# Tuning a nanobody against a Bacillaceae S-Ena endospore appendage

The nanobody covered a patch of strands and adjoining loops on an S-Ena type endospore appendage protein from Bacillaceae, a surface mixing hydrophobic, polar and charged side chains. All structures and binding effects here were computed predictions, presumably reasonable guesses, and none was measured.

Target sequence: MNIRKQNHSIPPIHCHDVPHKVTACKKRLVGNEICGNIKQDCNGEFVTYWKAIGITPLPSGSVTVMNKSNCVMTVGANLDCYGCSCDGSCTNVKLFTLTEKDQSKSITLGSIACLMISCDGEVNQKASGRFCIELHYEKDCLPGEAD

Starting nanobody: QVQLVESGGGLVQAGGSLRLSCAVSGRIDILYVMGWFRQAPGKEREFVAGISWAGITSYVADSAKGRFTISRDNAKNSVYLQMDSLKPEDTALYYCAAQLVRGGGLKLKAEDVDYWGQGTQVTVSS

This is the structural model for those sequences.
């Protein structure tokens, strides 16, 4: 009994049923870089600037944050749950703090699900800065894409 | 398992001061905002103060502004409420609270609190 089920939408890729010589389906490492501006109130609330959705396993990568304001930036990440979920089974951690204007810091992580930043300062103070994330993740083969 | 344990309550004369402590045991991640509520007999729980994870930004309810100060020490995993110039209307059971916040601010809502302490009684006499 050979059960091969195809979705009528975009089908999932599964390579185990194909002879090795016909379709050697190897996952590829894909890299990309995501940069953006940080702009938020210095009110102690975390703002999410990036999150992984539908990437399994979670990407690895490096995060760089630059503080261009006098607010204190706390940079956090979720390392194991998609979409910055914060139930009791998921962990959001502090990566580092940037306490001075024009200070930047970087960290390389084996897995990352989201990037979030809180800023603390005086009432009505605004934070500014930049972030960059260099990501590496696996990409599945598409049907017929063996090369 | 997260547990919140308050201490520092007691009886104090009007105009006096007390410092409440909330010790956190277990694992609370950086997305939790911590704060204090109070409940006088026959009334609903009232928000008193909230504080950011970094411990720098705080919000104090109008009824306590200028008299109460919230602080946080992440190394000791503790949150504090310094209460000065106490009035008889401050008499209540004071609760430590932790709430998961995704863009909600430092003013906690009782219906959104994920973890409560057992409370510590503060009684202010005339």
């Amino acid at each position: 009994m050979n059960i091969r089920k195809q979705n009528h939408s975009i089908p999932p890729i599964h390579c185990h049923d194909v002879p090795h010589k016909v379709t050697a389906c190897k996952k590829r490492l894909v890299g990309n870089e995501i940069c953006g501006n940080i702009k938020q109130d210095c009110n102690g609330e975390f703002v999410t600037y990036w999150k992984a959705i539908g990437i399994t396993p979670l990407p690895s990568g490096s995060v760089t944050v630059m503080n261009k304001s006098n607010c204190v930036m706390t940079v956090g990440a979720n390392l194991d749950c998609y979409g910055c979920s914060c139930d009791g089974s998921c962990t959001n951690v502090k990566l580092f703090t940037l306490t001075e204007k024009d200070q930047s810091k970087s960290i390389t992580l084996g897995s990352i699900a989201c990037l979030m930043i809180s800023c603390d300062g005086e009432v009505n103070q605004k934070a500014s800065g930049r972030f960059c994330i260099e990501l590496h993740y696996e990409k599945d083969c598409l049907p017929g894409e063996a090369d | 398992q997260v547990q919140l344990v308050e201490s520092g309550g007691g009886l104090v004369q009007a105009g006096g001061s007390l410092r409440l402590s909330c010790a956190v045991s277990g694992r609370i991640d950086i997305l939790y905002v911590m704060g204090w509520f109070r409940q006088a007999p026959g009334k609903e729980r009232e928000f008193v103060a909230g504080i950011s994870w970094a411990g720098i930004t705080s919000y104090v309810a109008d009824s306590a502004k200028g008299r109460f100060t919230i602080s946080r020490d992440n190394a000791k995993n503790s949150v504090y409420l310094q209460m000065d110039s106490l009035k008889p209307e401050d008499t209540a059971l004071y609760y430590c609270a932790a709430q998961l916040v995704r863009g909600g601010g430092l003013k906690l809502k009782a219906e959104d609190v994920d973890y409560w302490g057992q409370g510590t009684q503060v009684t202010v006499s005339s």

Numbering runs sequentially along each chain, without an antibody scheme. Each mutant was built on and compared with the reference, the best design up to that point.

## 1. p.Tyr32Arg

Tyr32, in the binder's CDR1, only grazed target Cys86. The mutant ranked about level with the starting design, which stayed the reference. Arg32 lay against target Phe46 in a shifted pose, where CDR1 gained backbone hydrogen bonds to target Lys94 but binder Asp29 lost target Asn92. Gains and losses may have cancelled.

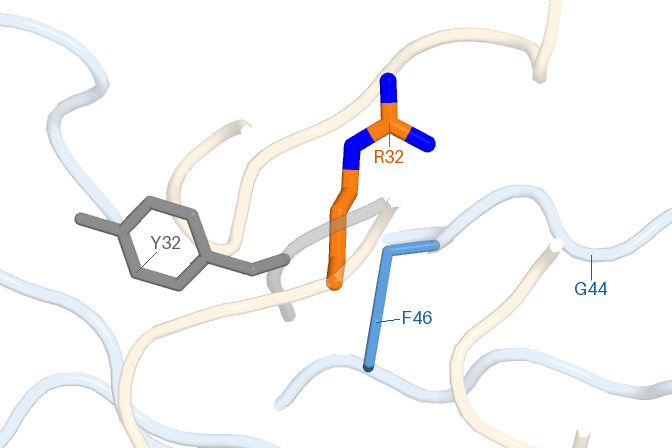
p.Tyr32Arg near target Gly44 and Phe46, with the old binder overlaid on the new pose (old side chain gray, new orange, target blue). Dashes in these pictures mark polar contacts in a single prediction; the text counts only contacts that most of the models share.

## 2. p.Ile30Leu and p.Leu100Phe

Binder Ile30 (CDR1) packed against target Phe46, Asn92, Val93 and Lys94, and Leu100 (CDR3) against target Cys86. The ranking hardly moved, and neither change was kept. Leu30 traded Lys94 for target Met116, while Phe100 still met Cys86, suggesting broadly equivalent hydrophobic packing.

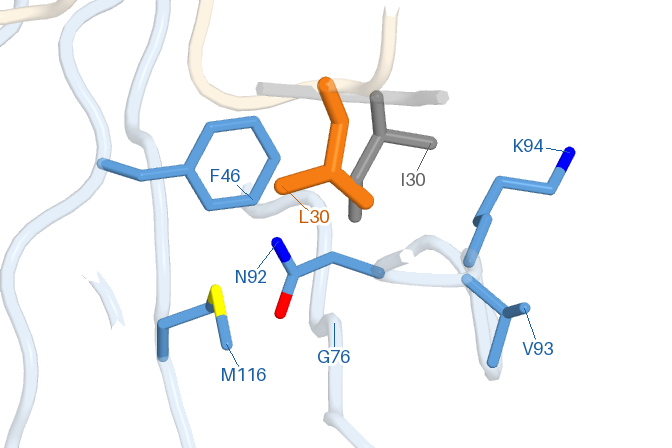
p.Ile30Leu among target Phe46, Asn92, Val93, Lys94 and Met116.

## 3. p.Leu31Val

Leu31, in CDR1, contacted target Phe46, Cys86, Asn92 and Met116. This mutant ranked higher and became the reference. The pose shifted: Val31 packed against target Phe46, Val93 and Lys94 and formed a backbone-to-backbone hydrogen bond with Asn92. Binder Val101 also reached Phe46, while Ile30 left it and Asp29 lost target Asn92. The benefit may have come from this reseating more than from valine itself.

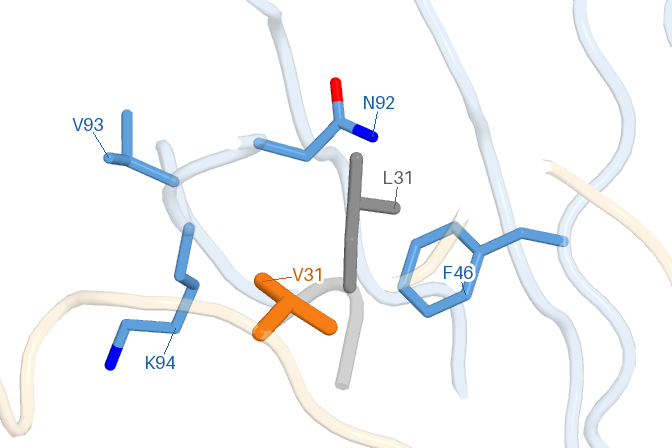
p.Leu31Val near target Phe46, Asn92, Val93 and Lys94, with the old binder overlaid on the new pose.

## 4. p.Ala54His

Ala54, in CDR2, lightly brushed target Thr74 and Asp120. Histidine ranked far lower and was dropped. It reached target Val72 and Thr97, but binder Val31 lost its packing on target Phe46 and Val93 and its backbone bond to Asn92. The bulky ring probably disturbed CDR1's seating, and new hydrogen bonds to target Lys94 and Ser118 apparently did not compensate.

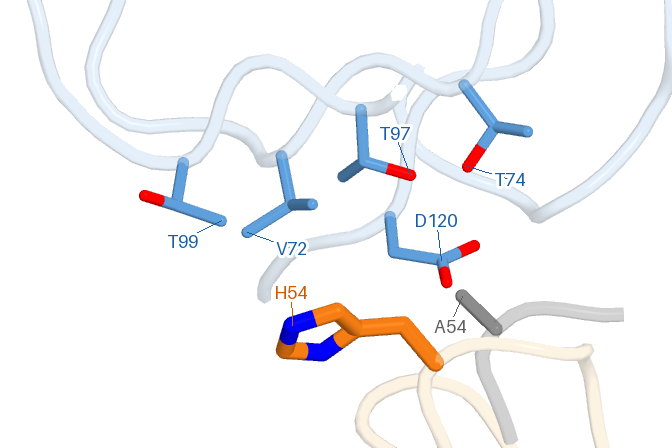
p.Ala54His beside target Val72, Thr74, Thr97 and Asp120.

## 5. p.Tyr32Arg with Val31

In the Val31 reference, binder Tyr32 had no consistent target contact. Arginine now ranked far lower and was discarded. No reliable pose emerged, so contacts could not explain the drop. Since the same change had been neutral earlier, its effect seemed to depend on the surrounding loop.

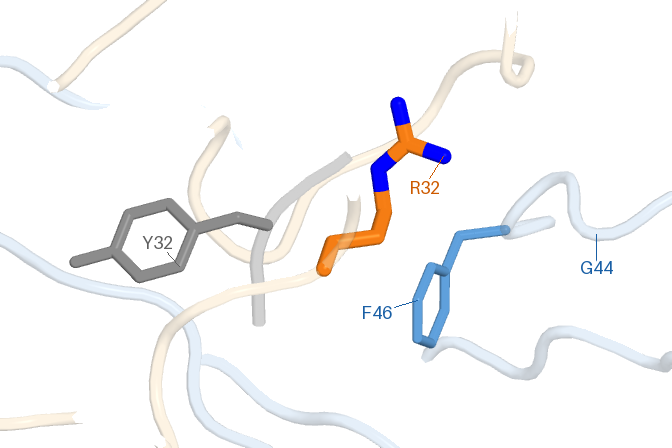
p.Tyr32Arg near target Gly44 and Phe46.

## 6. p.Ile28Thr and p.Trp53Glu

Binder Ile28 (CDR1) made no lasting contact, while Trp53 (CDR2) rested on target Thr74 and Lys94. The pair ranked higher, and both changes entered the reference. Glu53 packed against target Phe46 and formed a salt bridge with Lys94, whereas Thr28 had no stable partner. Charge pairing was the plausible explanation, although neither change was tested alone.

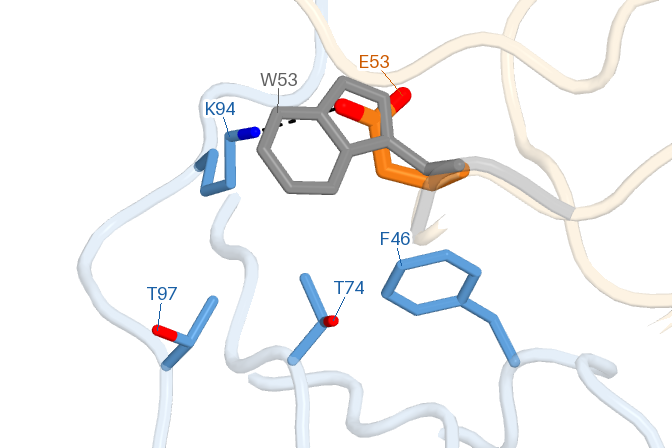
p.Trp53Glu with target Phe46, Thr74, Lys94 and Thr97.

## 7. p.Val31Leu

Binder Val31 touched target Phe46, Asn92, Val93 and Lys94, with a backbone bond to Asn92. Restoring leucine ranked higher, making this the reference. Leu31 kept all those contacts, and binder Ala54 settled against target Asp120. With the pose shifted and Glu53 present, the longer side chain probably filled the site better, though it had been less favorable in the starting context.

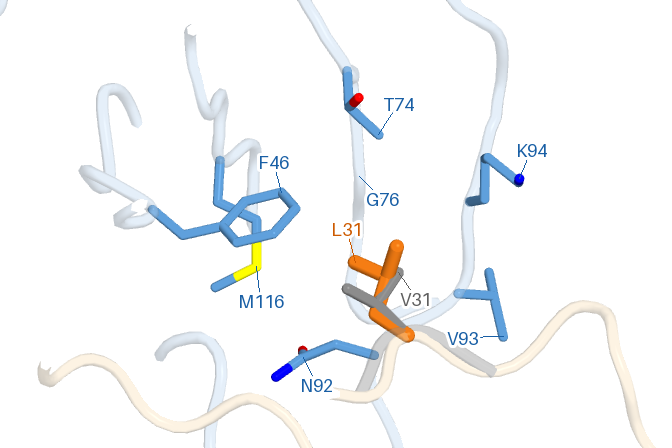
p.Val31Leu among target Phe46, Asn92, Val93, Lys94 and Met116.

## 8. p.Leu31Asp and p.Thr57Leu

Binder Leu31 sat against target Phe46 and Asn92 through Lys94. Thr57 (CDR2) touched target Asn43 and hydrogen-bonded to Asp120 through backbone and side chain. The mutant ranked far lower and was rejected. It had no dependable pose. Putting charge into a hydrophobic site and removing threonine's hydroxyl could each have hurt, but their effects were not separated.

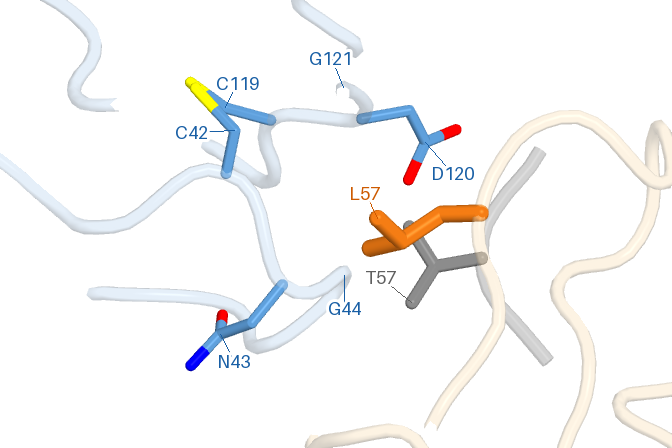
p.Thr57Leu near target Asn43, Gly44, Asp120 and Gly121.

## 9. p.Arg102Gly and p.Gly105Leu

In CDR3, Arg102 leaned on target Cys86 and Gly105 skimmed target Glu45. Together the changes ranked lower, leaving the reference in place. Gly102 only grazed target Cys84 and Asn92, while Leu105 packed against Glu45. Lost arginine packing or a greasy side chain beside an acid might have been responsible.

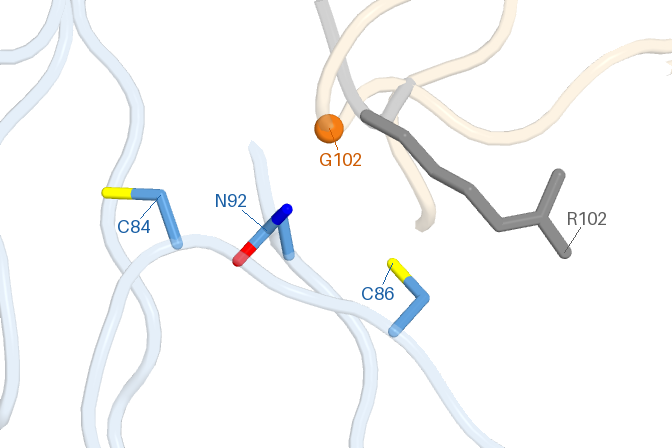
p.Arg102Gly near target Cys84, Cys86 and Asn92.

## 10. p.Thr28Ile and p.Glu53Asp

Binder Thr28 had no regular partner, and Glu53 engaged target Phe46 and Lys94. The result was essentially a tie, so the reference stood. Ile28 likewise found no steady contact. Asp53 kept the Lys94 salt bridge and exchanged Phe46 packing for a hydrogen bond to target Thr74, suggesting that charge mattered more than side-chain length.

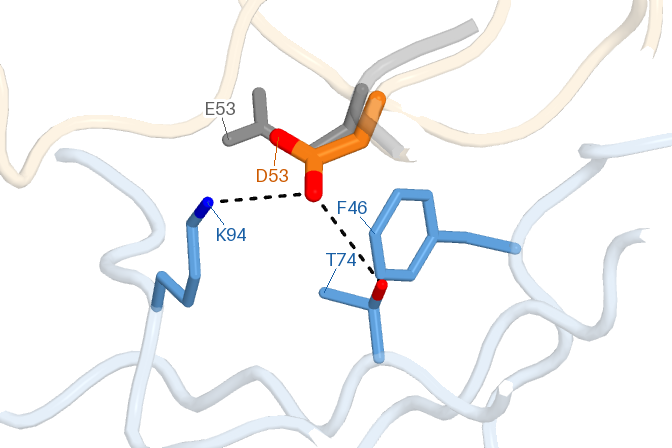
p.Glu53Asp with target Phe46, Thr74 and Lys94.

## 11. p.Ala54Leu

Binder Ala54 now rested against target Asp120. Leucine ranked lower and was not retained. It added target Val72, but neighboring binder Glu53 lost its packing on target Phe46. As with histidine, extra bulk here seemed to cost contacts elsewhere.

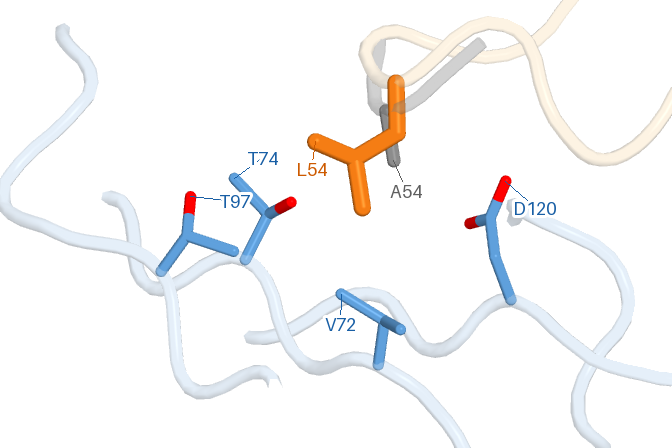
p.Ala54Leu beside target Val72, Thr74, Thr97 and Asp120.

## 12. p.Gly105Pro

Gly105, in CDR3, made only glancing contact with target Glu45. Proline ranked much the same and was not adopted. Its contact was equally faint, so this position apparently tolerated a stiffer backbone without benefiting.

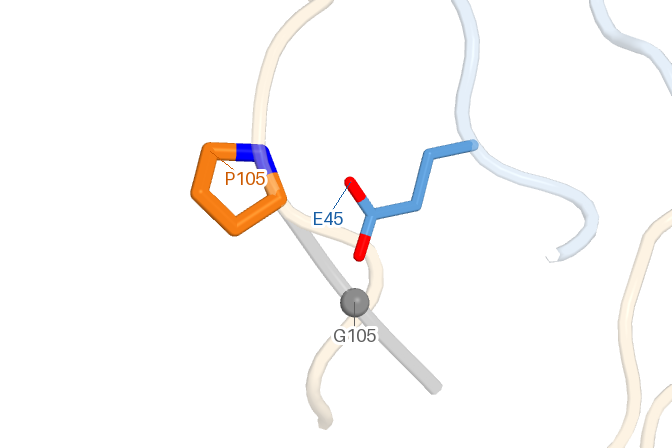
p.Gly105Pro beside target Glu45.

## 13. p.Leu31Phe

Binder Leu31 packed against target Phe46, Asn92, Val93 and Lys94 and shared a backbone bond with Asn92. Phenylalanine ranked far lower, and leucine stayed. The ring additionally reached target Thr74 and Gly76, but the backbone bond disappeared. Binder Ser52 also lost packing on target Gly44, as did binder Glu53 on target Phe46. The ring was probably too large for both loops to stay seated.

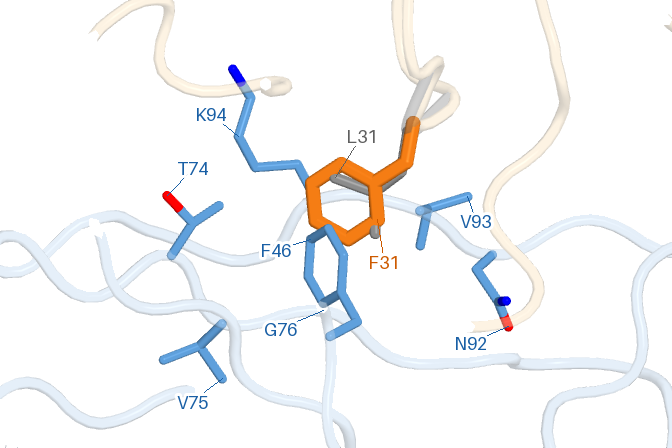
p.Leu31Phe among target Phe46, Thr74, Gly76, Asn92 and Lys94.

## 14. p.Ile56Val and p.Val101Leu

Ile56 (CDR2) touched target Val72 and Asp120. Val101 (CDR3) packed against target Phe46 and Met116, with a backbone hydrogen bond to Asn92. This combination ranked lower and was set aside. Val56 lost Val72 but gained target Gly121 and a backbone bond to Asp120, while Leu101 kept only Phe46. Either change may have spoiled a close fit.

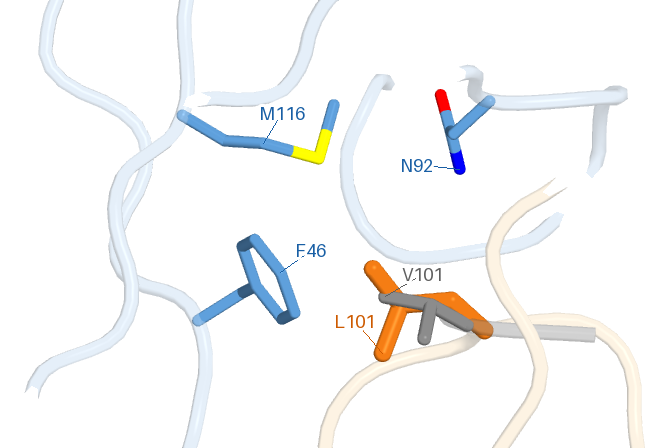
p.Val101Leu near target Phe46, Asn92 and Met116.

## 15. p.Leu100Arg and p.Gly104Ala

In CDR3, Leu100 lay on target Cys86 and Thr91, and Gly104 scarcely reached target Glu45. The mutant ranked alongside the reference without replacing it. Arg100 merely brushed the target loop from Cys86 to Thr91, while Ala104 packed against Glu45. Either both effects were small or they offset each other.

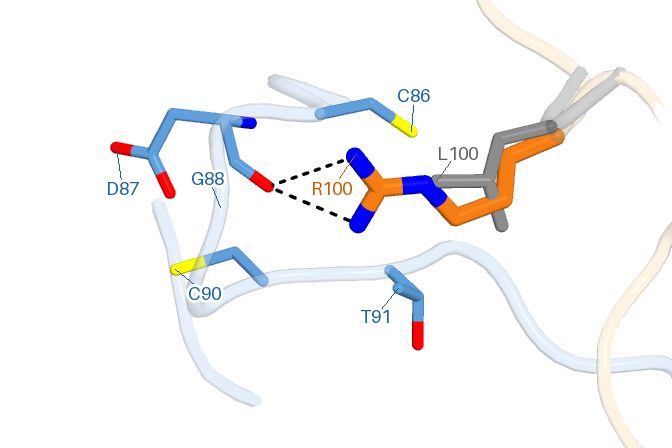
p.Leu100Arg near target Cys86, Gly88, Cys90 and Thr91.

## 16. p.Ile30Pro

Binder Ile30 packed against target Thr91. Proline left the ranking about unchanged and was not carried forward. It preserved that contact, although binder Ala54 lost target Asp120. The site apparently accepted a compact ring as readily as a branched chain.

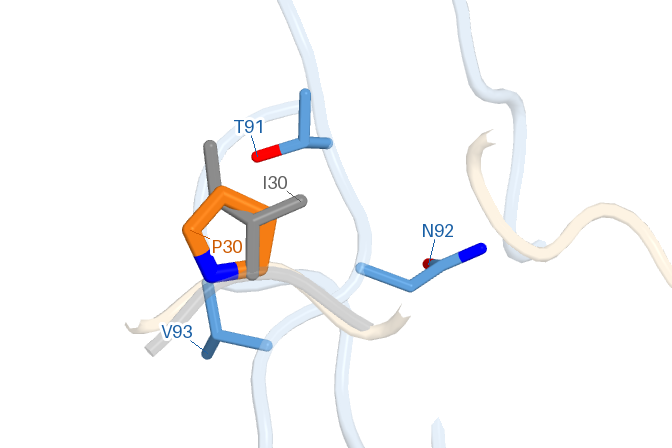
p.Ile30Pro beside target Thr91, Asn92 and Val93.

## 17. p.Leu31Ile and p.Glu53Trp

Binder Leu31 covered target Phe46 and Asn92 through Lys94, while Glu53 touched Phe46 and paired with Lys94. The mutant ranked far lower, so both changes were abandoned. Ile31 made just a backbone hydrogen bond to Lys94, Trp53 packed on that lysine without a salt bridge, and binder Ser52 lost target Gly44. Lost packing and lost charge pairing could both have contributed.

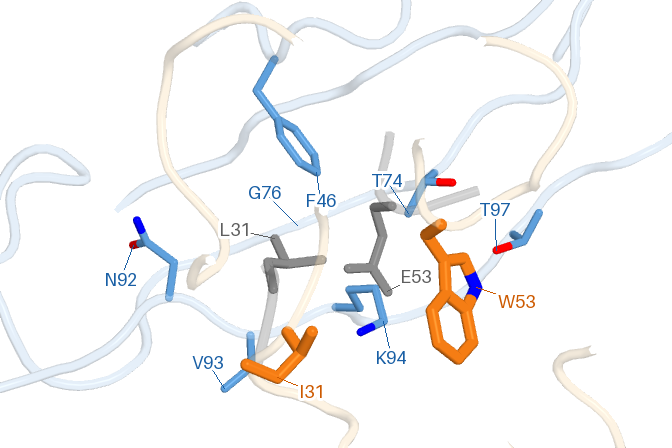
p.Leu31Ile and p.Glu53Trp near target Phe46, Thr74, Asn92 and Lys94.

## 18. p.Ile30Gly

Binder Ile30 again started against target Thr91. Glycine ranked on a par with the reference, which was retained. Gly30 only skirted target Thr91, Asn92 and Val93, implying that side-chain packing here contributed little in this pose.

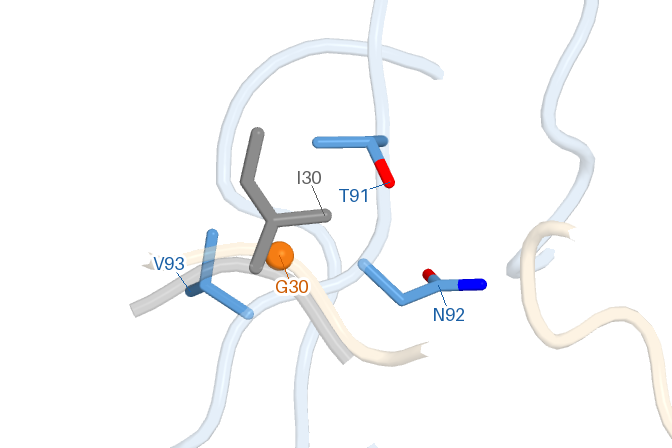
p.Ile30Gly beside target Thr91, Asn92 and Val93.

## What the target favored

The best design was mutant 7, which ranked far higher than the start and had a confidently predicted interface. It carried p.Ile28Thr and p.Trp53Glu, with Leu31 restored in a shifted pose.

Final nanobody: QVQLVESGGGLVQAGGSLRLSCAVSGRTDILYVMGWFRQAPGKEREFVAGISEAGITSYVADSAKGRFTISRDNAKNSVYLQMDSLKPEDTALYYCAAQLVRGGGLKLKAEDVDYWGQGTQVTVSS

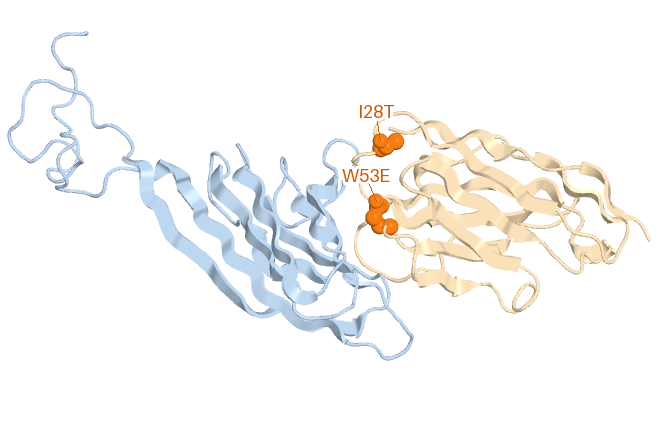
The final complex, with the target pale blue, the binder pale orange and side chains differing from the start as orange spheres.

The predictions favored a medium aliphatic side chain at binder position 31, ideally leucine in this pose, against target Phe46, Val93 and Lys94, with its backbone bonded to Asn92. They also favored an acid at binder position 53 facing target Lys94, and small Ala54 beside target Asp120.

Around that core, the favored design used Ser52 and Thr57 to hydrogen-bond to target Asp120, Ile56 to cover target Val72, Val101 to meet target Phe46 and Met116, and Arg102 to rest on target Cys86. Their individual contributions were never isolated. Binder position 30 was permissive, and 28, 100 and 104 appeared tolerant in paired changes.

The predictions argued against bulk at binder position 54, phenylalanine at 31 and, in the Val31 background, arginine at 32. Aspartate and isoleucine at 31 were also suspect, though tested only in pairs. Reaching more of the target did not help when it unseated the packing around target Phe46 or the backbone bond to Asn92.